# Side-chain preferences of a minibinder against a phosphopantetheine-binding protein

The target is a phosphopantetheine-binding protein from Alphaproteobacteria. Its binding site is a largely helical surface on which exposed hydrophobic side chains are bordered by acidic ones.

Target sequence: MTTEIETKVISAIVELLDMDDASAVTSKTRIEDDLGIDSGLLLELFMMLEEQVPDLEIEPAELRPEQFATVESFAALIQSCTKEKVPA

Starting design, a minibinder of 92 residues: NEVLEELERLFEYLMKFFREYFDEEELEEIEEAFEEFLEHPHELFHIFVERLRRIFERKMRKLKGRKKRKFERMYRLFQYFFNLLMEKLFSQ

This is the structural model for those sequences.
């Protein structure tokens, strides 16, 4: 089941890449290897999510490449950087 | 060189985000520093990093609160990806 954060990550990727078919992006999709998102596009992706996810505070000094290797690992990273919980 | 191309794309996104914070003279200085760095990456890496640091820290001192924290976070994200690419470049 796709989380609210994962849904936002997929939407941002679809917008970033101007994709016609969002169903091609899943939790297991590899951000660089499958989608060609390089460091510059990753920077923009982080900026998009900072605007869309309330109270997102990313700590760049603690980032590791495996945290943004796939859609699900990236969504987990974003979730861990927010104070908000799933709404009731 | 694919790494150098990726560095250029990373720099383009840096400039896109930070364009609204800097005047035209500052932006030109940053761009010239990057172009010089690309011609001799091994020799000019530390000079480029120090020059950028000076420009960005001077600007950060004029910012406060949430705006300053956002500026600093984005600058540190750039540094993270820049260092990853430089490690890749220097390992070749």
């Amino acid at each position: 089941m796709t989380t609210e954060i994962e849904t936002k990550v997929i939407s941002a990727i679809v917008e970033l890449l101007d994709m016609d078919d969002a169903s091609a992006v899943t939790s297991k999709t590899r951000i660089e290897d499958d989608l060609g998102i390089d460091s510059g596009l990753l920077l923009e992706l982080f900026m998009m999510l900072e605007e869309q996810v309330p109270d997102l505070e990313i700590e760049p000094a603690e980032l590791r490449p495996e945290q943004f290797a796939t859609v699900e690992s990236f969504a987990a990273l974003i979730q861990s950087c927010t104070k908000e919980k799933v709404p009731a | 060189n694919e790494v150098l191309e990726e560095l250029e794309r990373l720099f383009e996104y840096l400039m896109k985000f930070f364009r609204e914070y800097f005047d035209e003279e500052e932006l030109e200085e940053i761009e010239e520093a990057f172009e010089e760095f690309l011609e001799h990456p091994h020799e000019l890496f530390h000079i480029f990093v120090e020059r950028l640091r000076r420009i960005f820290e001077r600007k950060m001192r004029k910012l406060k609160g949430r705006k300053k924290r956002k500026f600093e976070r984005m600058y540190r994200l750039f540094q993270y990806f820049f260092n990853l690419l430089m490690e890749k470049l220097f390992s070749q």

All structures and binding changes described here are computational predictions, not laboratory measurements.

The binder meets the site with two helices. Helix 1 follows the target from D38 to M47, presenting binder residues E6, R9, L10, Y13, K16 and F17. On helix 4, binder L77, Y80 and F81 cover a hydrophobic patch formed by target L42, L43, F46, P60, L63 and F68, while binder K70 and R73 pair with target E51 and E50. Each mutant is made from, and compared with, the best design so far, called the template. All substitutions are in the binder.

## Helix 1 beside target G40

With Y13M and E31R, the binder is predicted to rank above the template, here the starting design. Binder Y13 rests against target G40, L41 and E44, whereas the methionine keeps G40 and E44 and exchanges L41 for L43. A flexible, nonpolar chain may settle toward the hydrophobic patch more easily than a rigid ring. Binder position 31, on helix 2, has no lasting target contact in either form, although its contribution cannot be separated. Both substitutions enter the template.

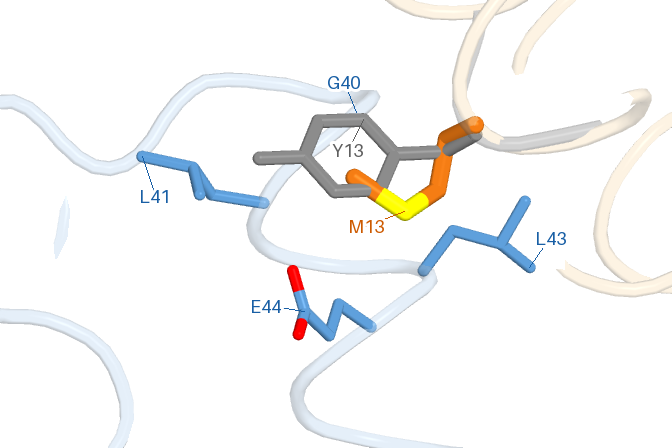
Y13M beside target G40, L41, L43 and E44, with the old side chain in gray, the new one in orange and target residues in blue. These views use one predicted model apiece and draw its polar contacts as dashes; a bond that most other predictions lack is treated as absent in the text.

## Helix 4 over the hydrophobic patch

F78L and F81Q together give what is expected to be a far poorer binder than the template. Binder F81 ordinarily sits among target S39, L42, F46 and F68, while binder F78 only grazes target L43. The mutant cannot be placed reliably on the target, so its contacts are unknown. Replacing a ring with a polar amide in such nonpolar surroundings is a plausible cause, and the pair is not retained.

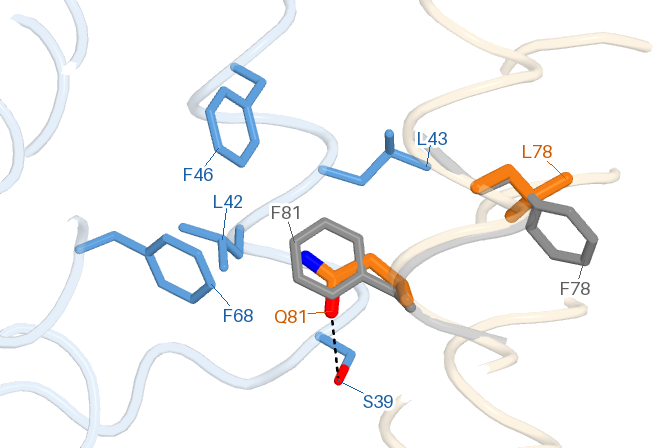
F81Q and F78L with target S39, L42, L43, F46 and F68.

The prediction is that F81Y with L85I greatly weakens binding. Both changes look conservative, and binder L85 makes only glancing contact with target S39, yet again no dependable model of the complex emerges. The more extensive contacts of binder F81 make it the likelier source of the loss, though this mutant alone cannot distinguish the two.

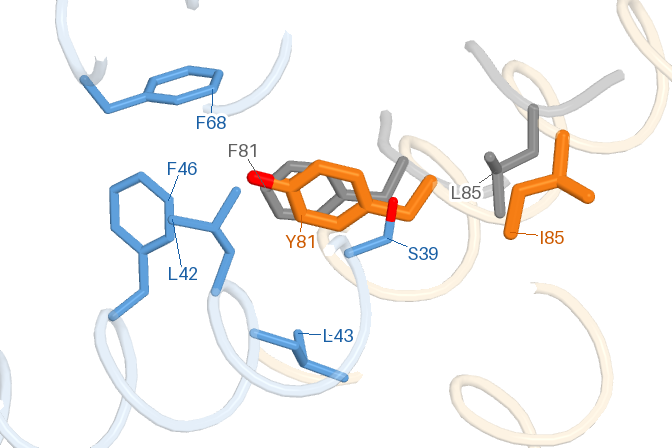
F81Y and L85I with target S39, L42, L43, F46 and F68.

With K70H and L77D, the binder is computed to fall below the template. The histidine loses the salt bridge between binder K70 and target E51 and finds no steady partner. The aspartate gives up the leucine's packing against target L43, F46 and P60 and brings a negative charge close to target E50. Lost attraction, lost packing and repulsion may all contribute, outweighing a new contact between binder F81 and target L43.

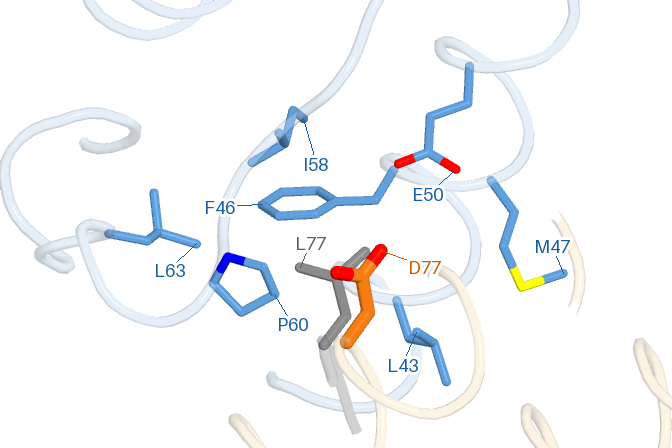
L77D among target L43, F46, E50, P60 and their neighbors.

Y80V alone yields a predicted binder poorer than the template. Binder Y80 lies against target L63 and F68 and forms a hydrogen bond with the L63 backbone. Valine touches target P60 and L63, but it neither reaches F68 nor has a hydroxyl to offer. New contacts elsewhere, including binder L84 with target P65, do not compensate, which suggests that the tyrosine's reach, its polar tip or both are useful.

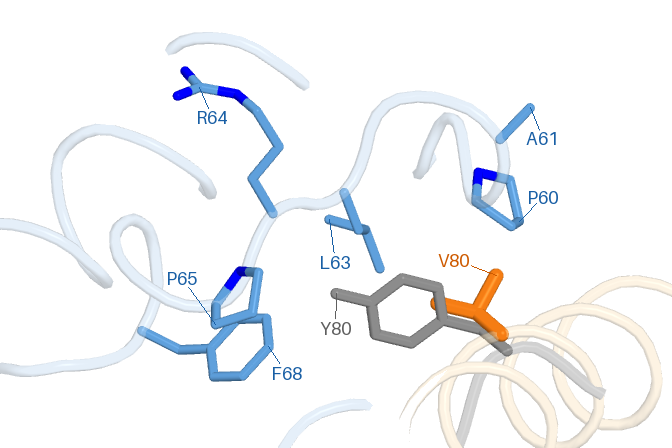
Y80V beside target P60, L63, P65 and F68.

K16R combined with Y80Q is expected to weaken binding. The glutamine meets only target P60, forfeiting the tyrosine's hydrogen bond and its packing with target L63 and F68. On helix 1, the arginine preserves the charge of binder K16 but not its salt bridge to target E44. Either loss could matter, although the result agrees with Y80V in favoring tyrosine, which stays in the template.

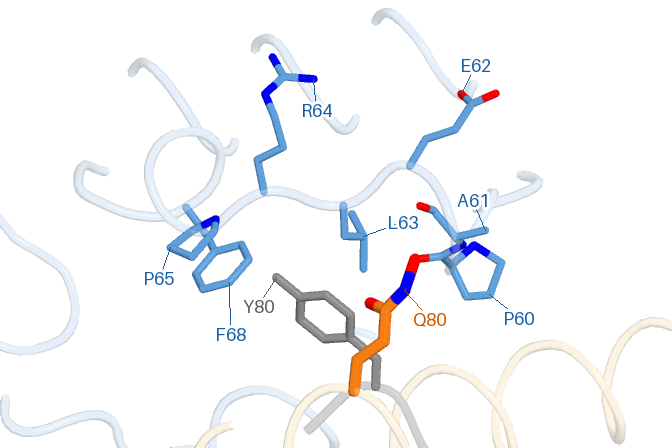
Y80Q alongside target P60 through P65 and F68.

With F81T alone, the modelled binder ranks far below the template. Threonine touches target L42, L43 and F46 but no longer meets target S39 or F68. The disturbance spreads: binder M13 and L77 lose their packing against target L43, which binder F78 takes up, and binder E6 loses its packing against target S39. A small, partly polar side chain apparently cannot fill the space of the phenyl ring.

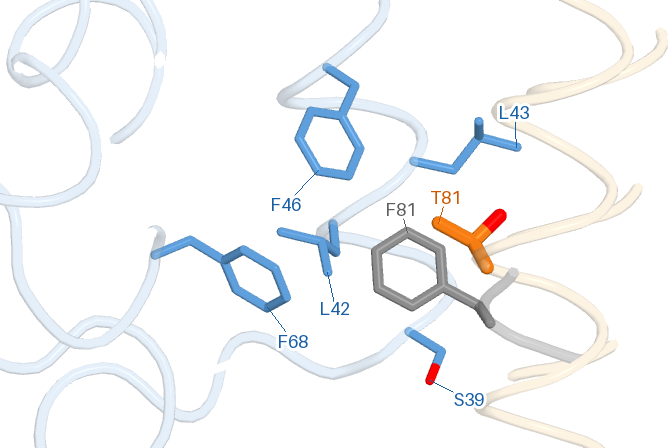
F81T among target S39, L42, L43, F46 and F68.

F81Y by itself is predicted to make a far poorer binder than the template. No reliable bound arrangement is found, so the added hydroxyl is sufficient for a large loss even without L85I. One inference is that the space lined by target L42, F46 and F68 offers neither room nor a hydrogen-bond partner for that group. Taken with threonine and glutamine, this points to a need for both the shape and the nonpolar character of phenylalanine.

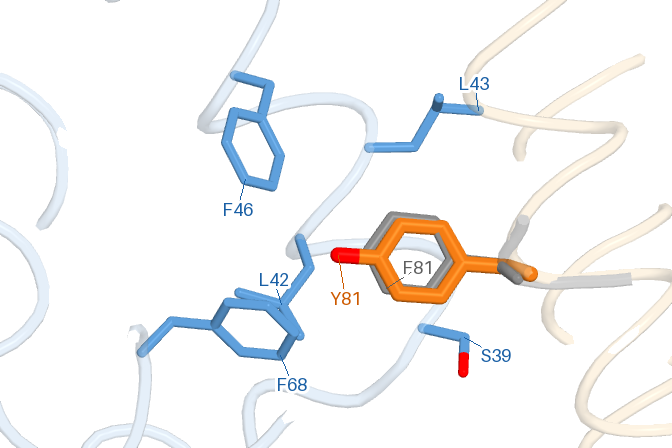
F81Y with target S39, L42, L43, F46 and F68.

## Helix 1 at target D38 and S39

The expectation for L10N is weaker binding. In the template, binder L10 is seated against target S39 and L43, whereas asparagine merely brushes these residues and target G40. Binder E6 also loses its packing with target S39. Since leucine and asparagine are broadly similar in shape, the cost probably comes from exchanging nonpolar surface for an amide that prefers water.

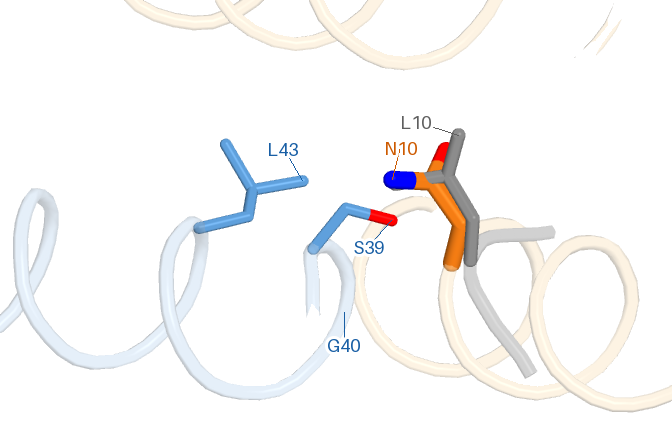
L10N opposite target S39, G40 and L43.

With E6N and K70R, the binder's predicted standing is far below the template's. Although binder E6 lies near the like-charged target D38, it hydrogen-bonds to both the backbone and the side chain of target S39. The shorter asparagine removes the repulsion and bonds to D38, but surrenders both bonds to S39. On helix 4, the arginine loses the lysine's salt bridge to target E51 and scarcely reaches target E50. The S39 bonds may be worth more than the repulsion costs, though the two substitutions are not separated.

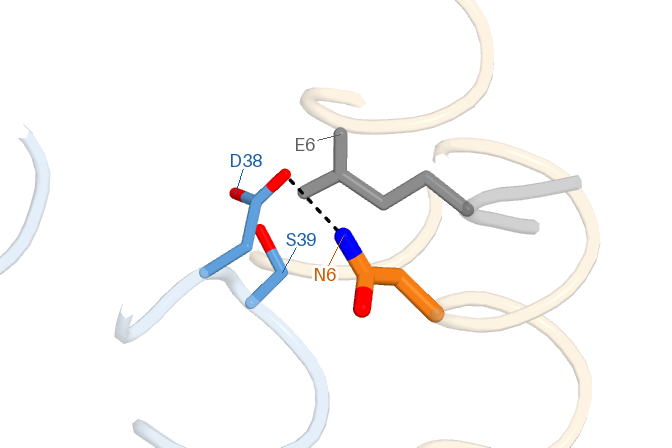
E6N next to target D38 and S39.

E6Y and the reversion M13Y produce a binder computed to be much poorer than the template. Binder Y6 leans on target D38 and L41 without bonding to target S39, and binder Y13 now meets target E44, M47 and M48. The salt bridges from binder R9 to target D38 and from binder K16 to target E44 both disappear. The two bulky rings appear to shift helix 1 on the target, and neither is kept.

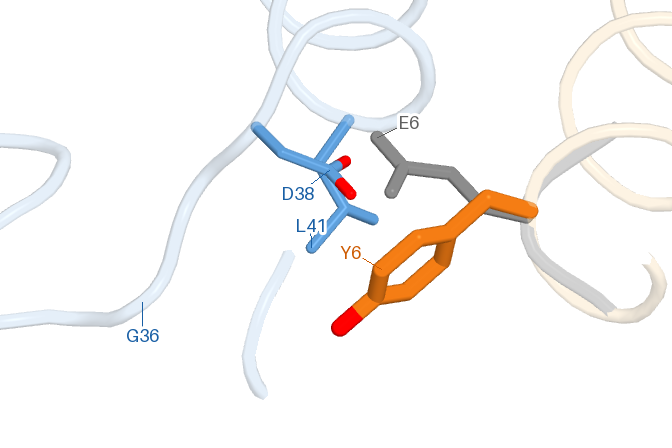
E6Y near target G36, D38 and L41, with the old binder superimposed on the new pose.

## Helix 4 between target M47 and P60

M74I together with R76K is predicted to strengthen binding greatly. Their partners are unchanged: binder position 74 still lies against target M47, and position 76 against target P60. The only gain is a contact between binder L77 and target M47, so the contacts do little to explain an effect this large. The stiffer, branched isoleucine might improve local packing, but neither substitution can be credited alone. Both pass into the template.

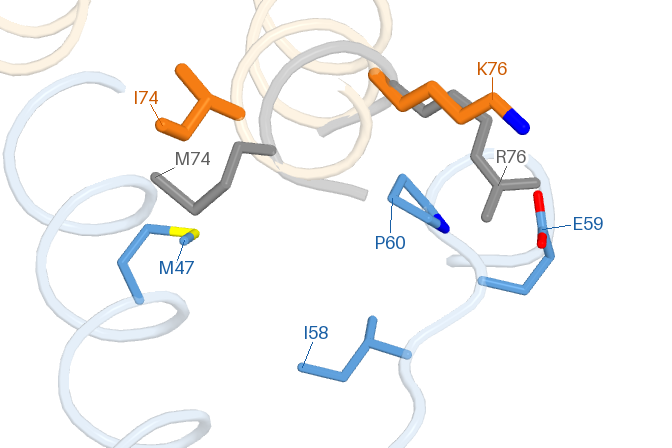
M74I and R76K with target M47, I58, E59 and P60.

With L77Y, the binder is expected to rank above the template. Tyrosine retains the leucine's contacts with target L43, F46, M47 and P60, adds target E50, I58 and L63, and forms a hydrogen bond to E50. The position seems to suit a ring that covers nonpolar surface while carrying a hydroxyl to the acidic border. Binder K70 and R73 lose packing with target M47 and E50, respectively, but the balance is favorable and Y77 is carried forward.

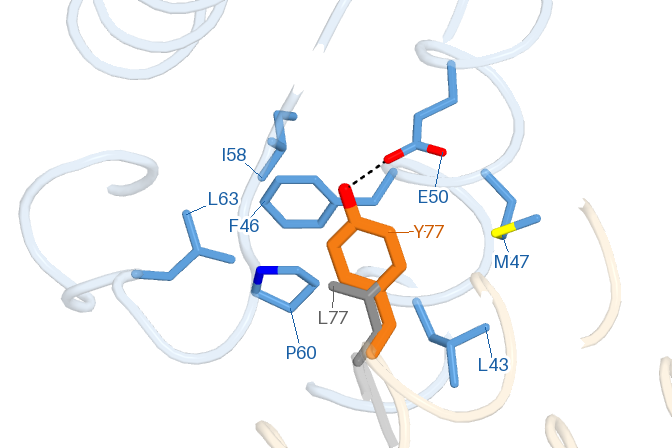
L77Y among target L43, F46, M47, E50, I58, P60 and L63.

K70F with Y77N gives a modelled binder far poorer than the template. By this stage binder K70 only skims target M47 and E51, whereas binder Y77 spans much of the hydrophobic patch. The mutant has no trustworthy placement, so its contacts cannot be read. Loss of the ring is the likelier cause, consistent with the earlier mutant carrying a short, polar aspartate there, but K70F may share responsibility.

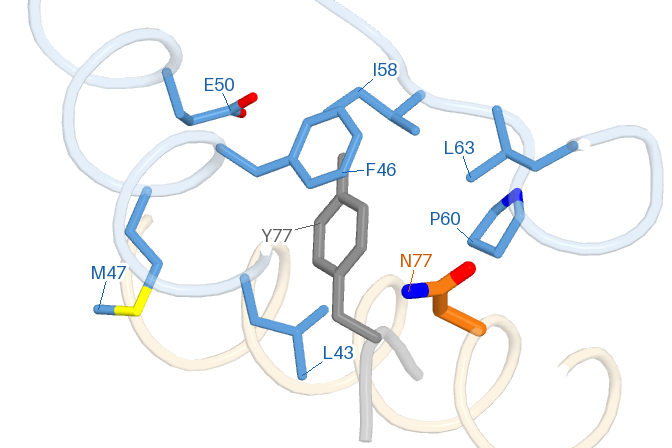
Y77N with target L43, F46, M47, E50, I58, P60 and L63.

## The acidic border and the adjoining patch

The computed effect of R9Y with L10N is much weaker binding. Tyrosine cannot reproduce the salt bridge from binder R9 to target D38, and asparagine trades the leucine's packing against target S39 and G40 for a marginal touch on S39. Binder E6 also loses contact with D38, while binder L14 comes to rest on S39. The loss exceeds that of L10N alone, hinting that the salt bridge matters, although the templates differ.

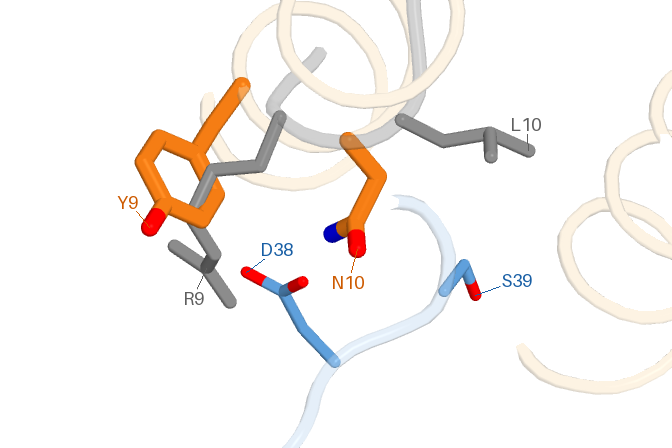
L10N and R9Y at target D38 and S39, with the old binder superimposed on the new pose.

With F17H and L84F, the binder is predicted to rank alongside the template. On helix 1, histidine replaces the phenylalanine's packing against target L43, E44 and M47 with a hydrogen bond to E44. Binder K16 loses its salt bridge to that glutamate, and binder M13 loses target L43. On helix 4, F84 settles onto target P65, which the leucine hardly reaches. Gains and losses may cancel, or each may be small, and the template is left unchanged.

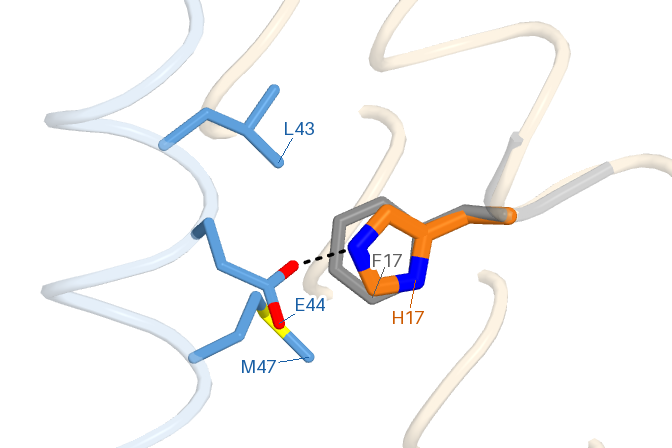
F17H facing target L43, E44 and M47.

R9K and F81H are expected to make a far poorer binder than the template. In the template, binder R9 pairs with target D38, and binder F81 contacts target S39, L42, L43, F46 and F68; the mutant's position is too uncertain for comparison. Lysine at least retains the charge, whereas histidine is smaller and more polar than phenylalanine. The other replacements of F81 point toward the histidine, without excluding a cost from R9K.

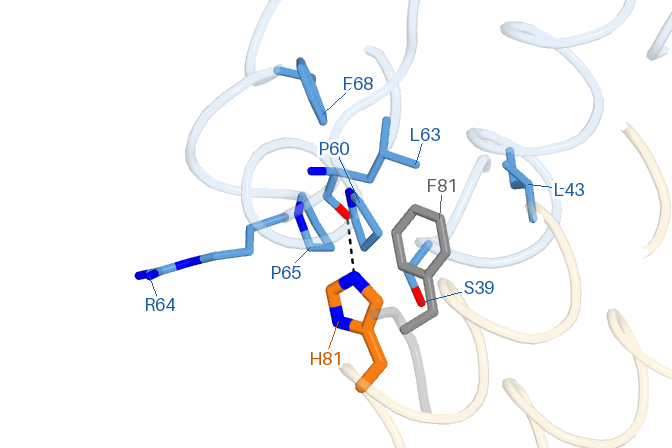
F81H with target S39, L43, P60, L63, P65 and F68.

## What the target asks of a binder

The best design carries Y13M, E31R, M74I, R76K and L77Y. It is predicted to bind far better than the starting design, and its interface is modelled with confidence.

Final sequence: NEVLEELERLFEMLMKFFREYFDEEELEEIREAFEEFLEHPHELFHIFVERLRRIFERKMRKLKGRKKRKFERIYKYFQYFFNLLMEKLFSQ

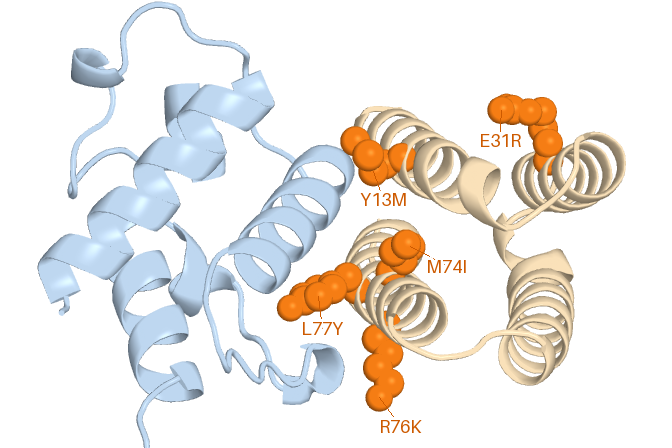
The final complex, with the target in pale blue, the binder in pale orange and side chains that differ from the start as orange spheres.

The predictions favor three aromatic residues on binder helix 4, each matched to its surroundings. Position 81 calls for phenylalanine against target L42, F46 and F68, and even tyrosine is strongly disfavored there. Positions 77 and 80 suit tyrosine, probably because each can combine broad packing with a hydrogen bond, to target E50 and the target L63 backbone respectively. Binder I74 and K76 are favored as a pair beside target M47 and P60.

On binder helix 1, the preferred arrangement has E6 hydrogen-bonded to target S39 and nonpolar L10 and M13 near target G40, with the methionine supported only in combination with other changes. Binder R9, K16 and R73 complement target D38, E44 and E50, although their individual worth is not established. Binder positions 17 and 84 appear more tolerant, at least when changed together.

The predictions argue against small or strongly polar side chains at binder positions 10, 77, 80 and 81, and against tyrosines at 6 and 13 together. They also suggest caution with seemingly conservative exchanges, since a retained charge need not retain a salt bridge, and one added hydroxyl can undo the modelled complex.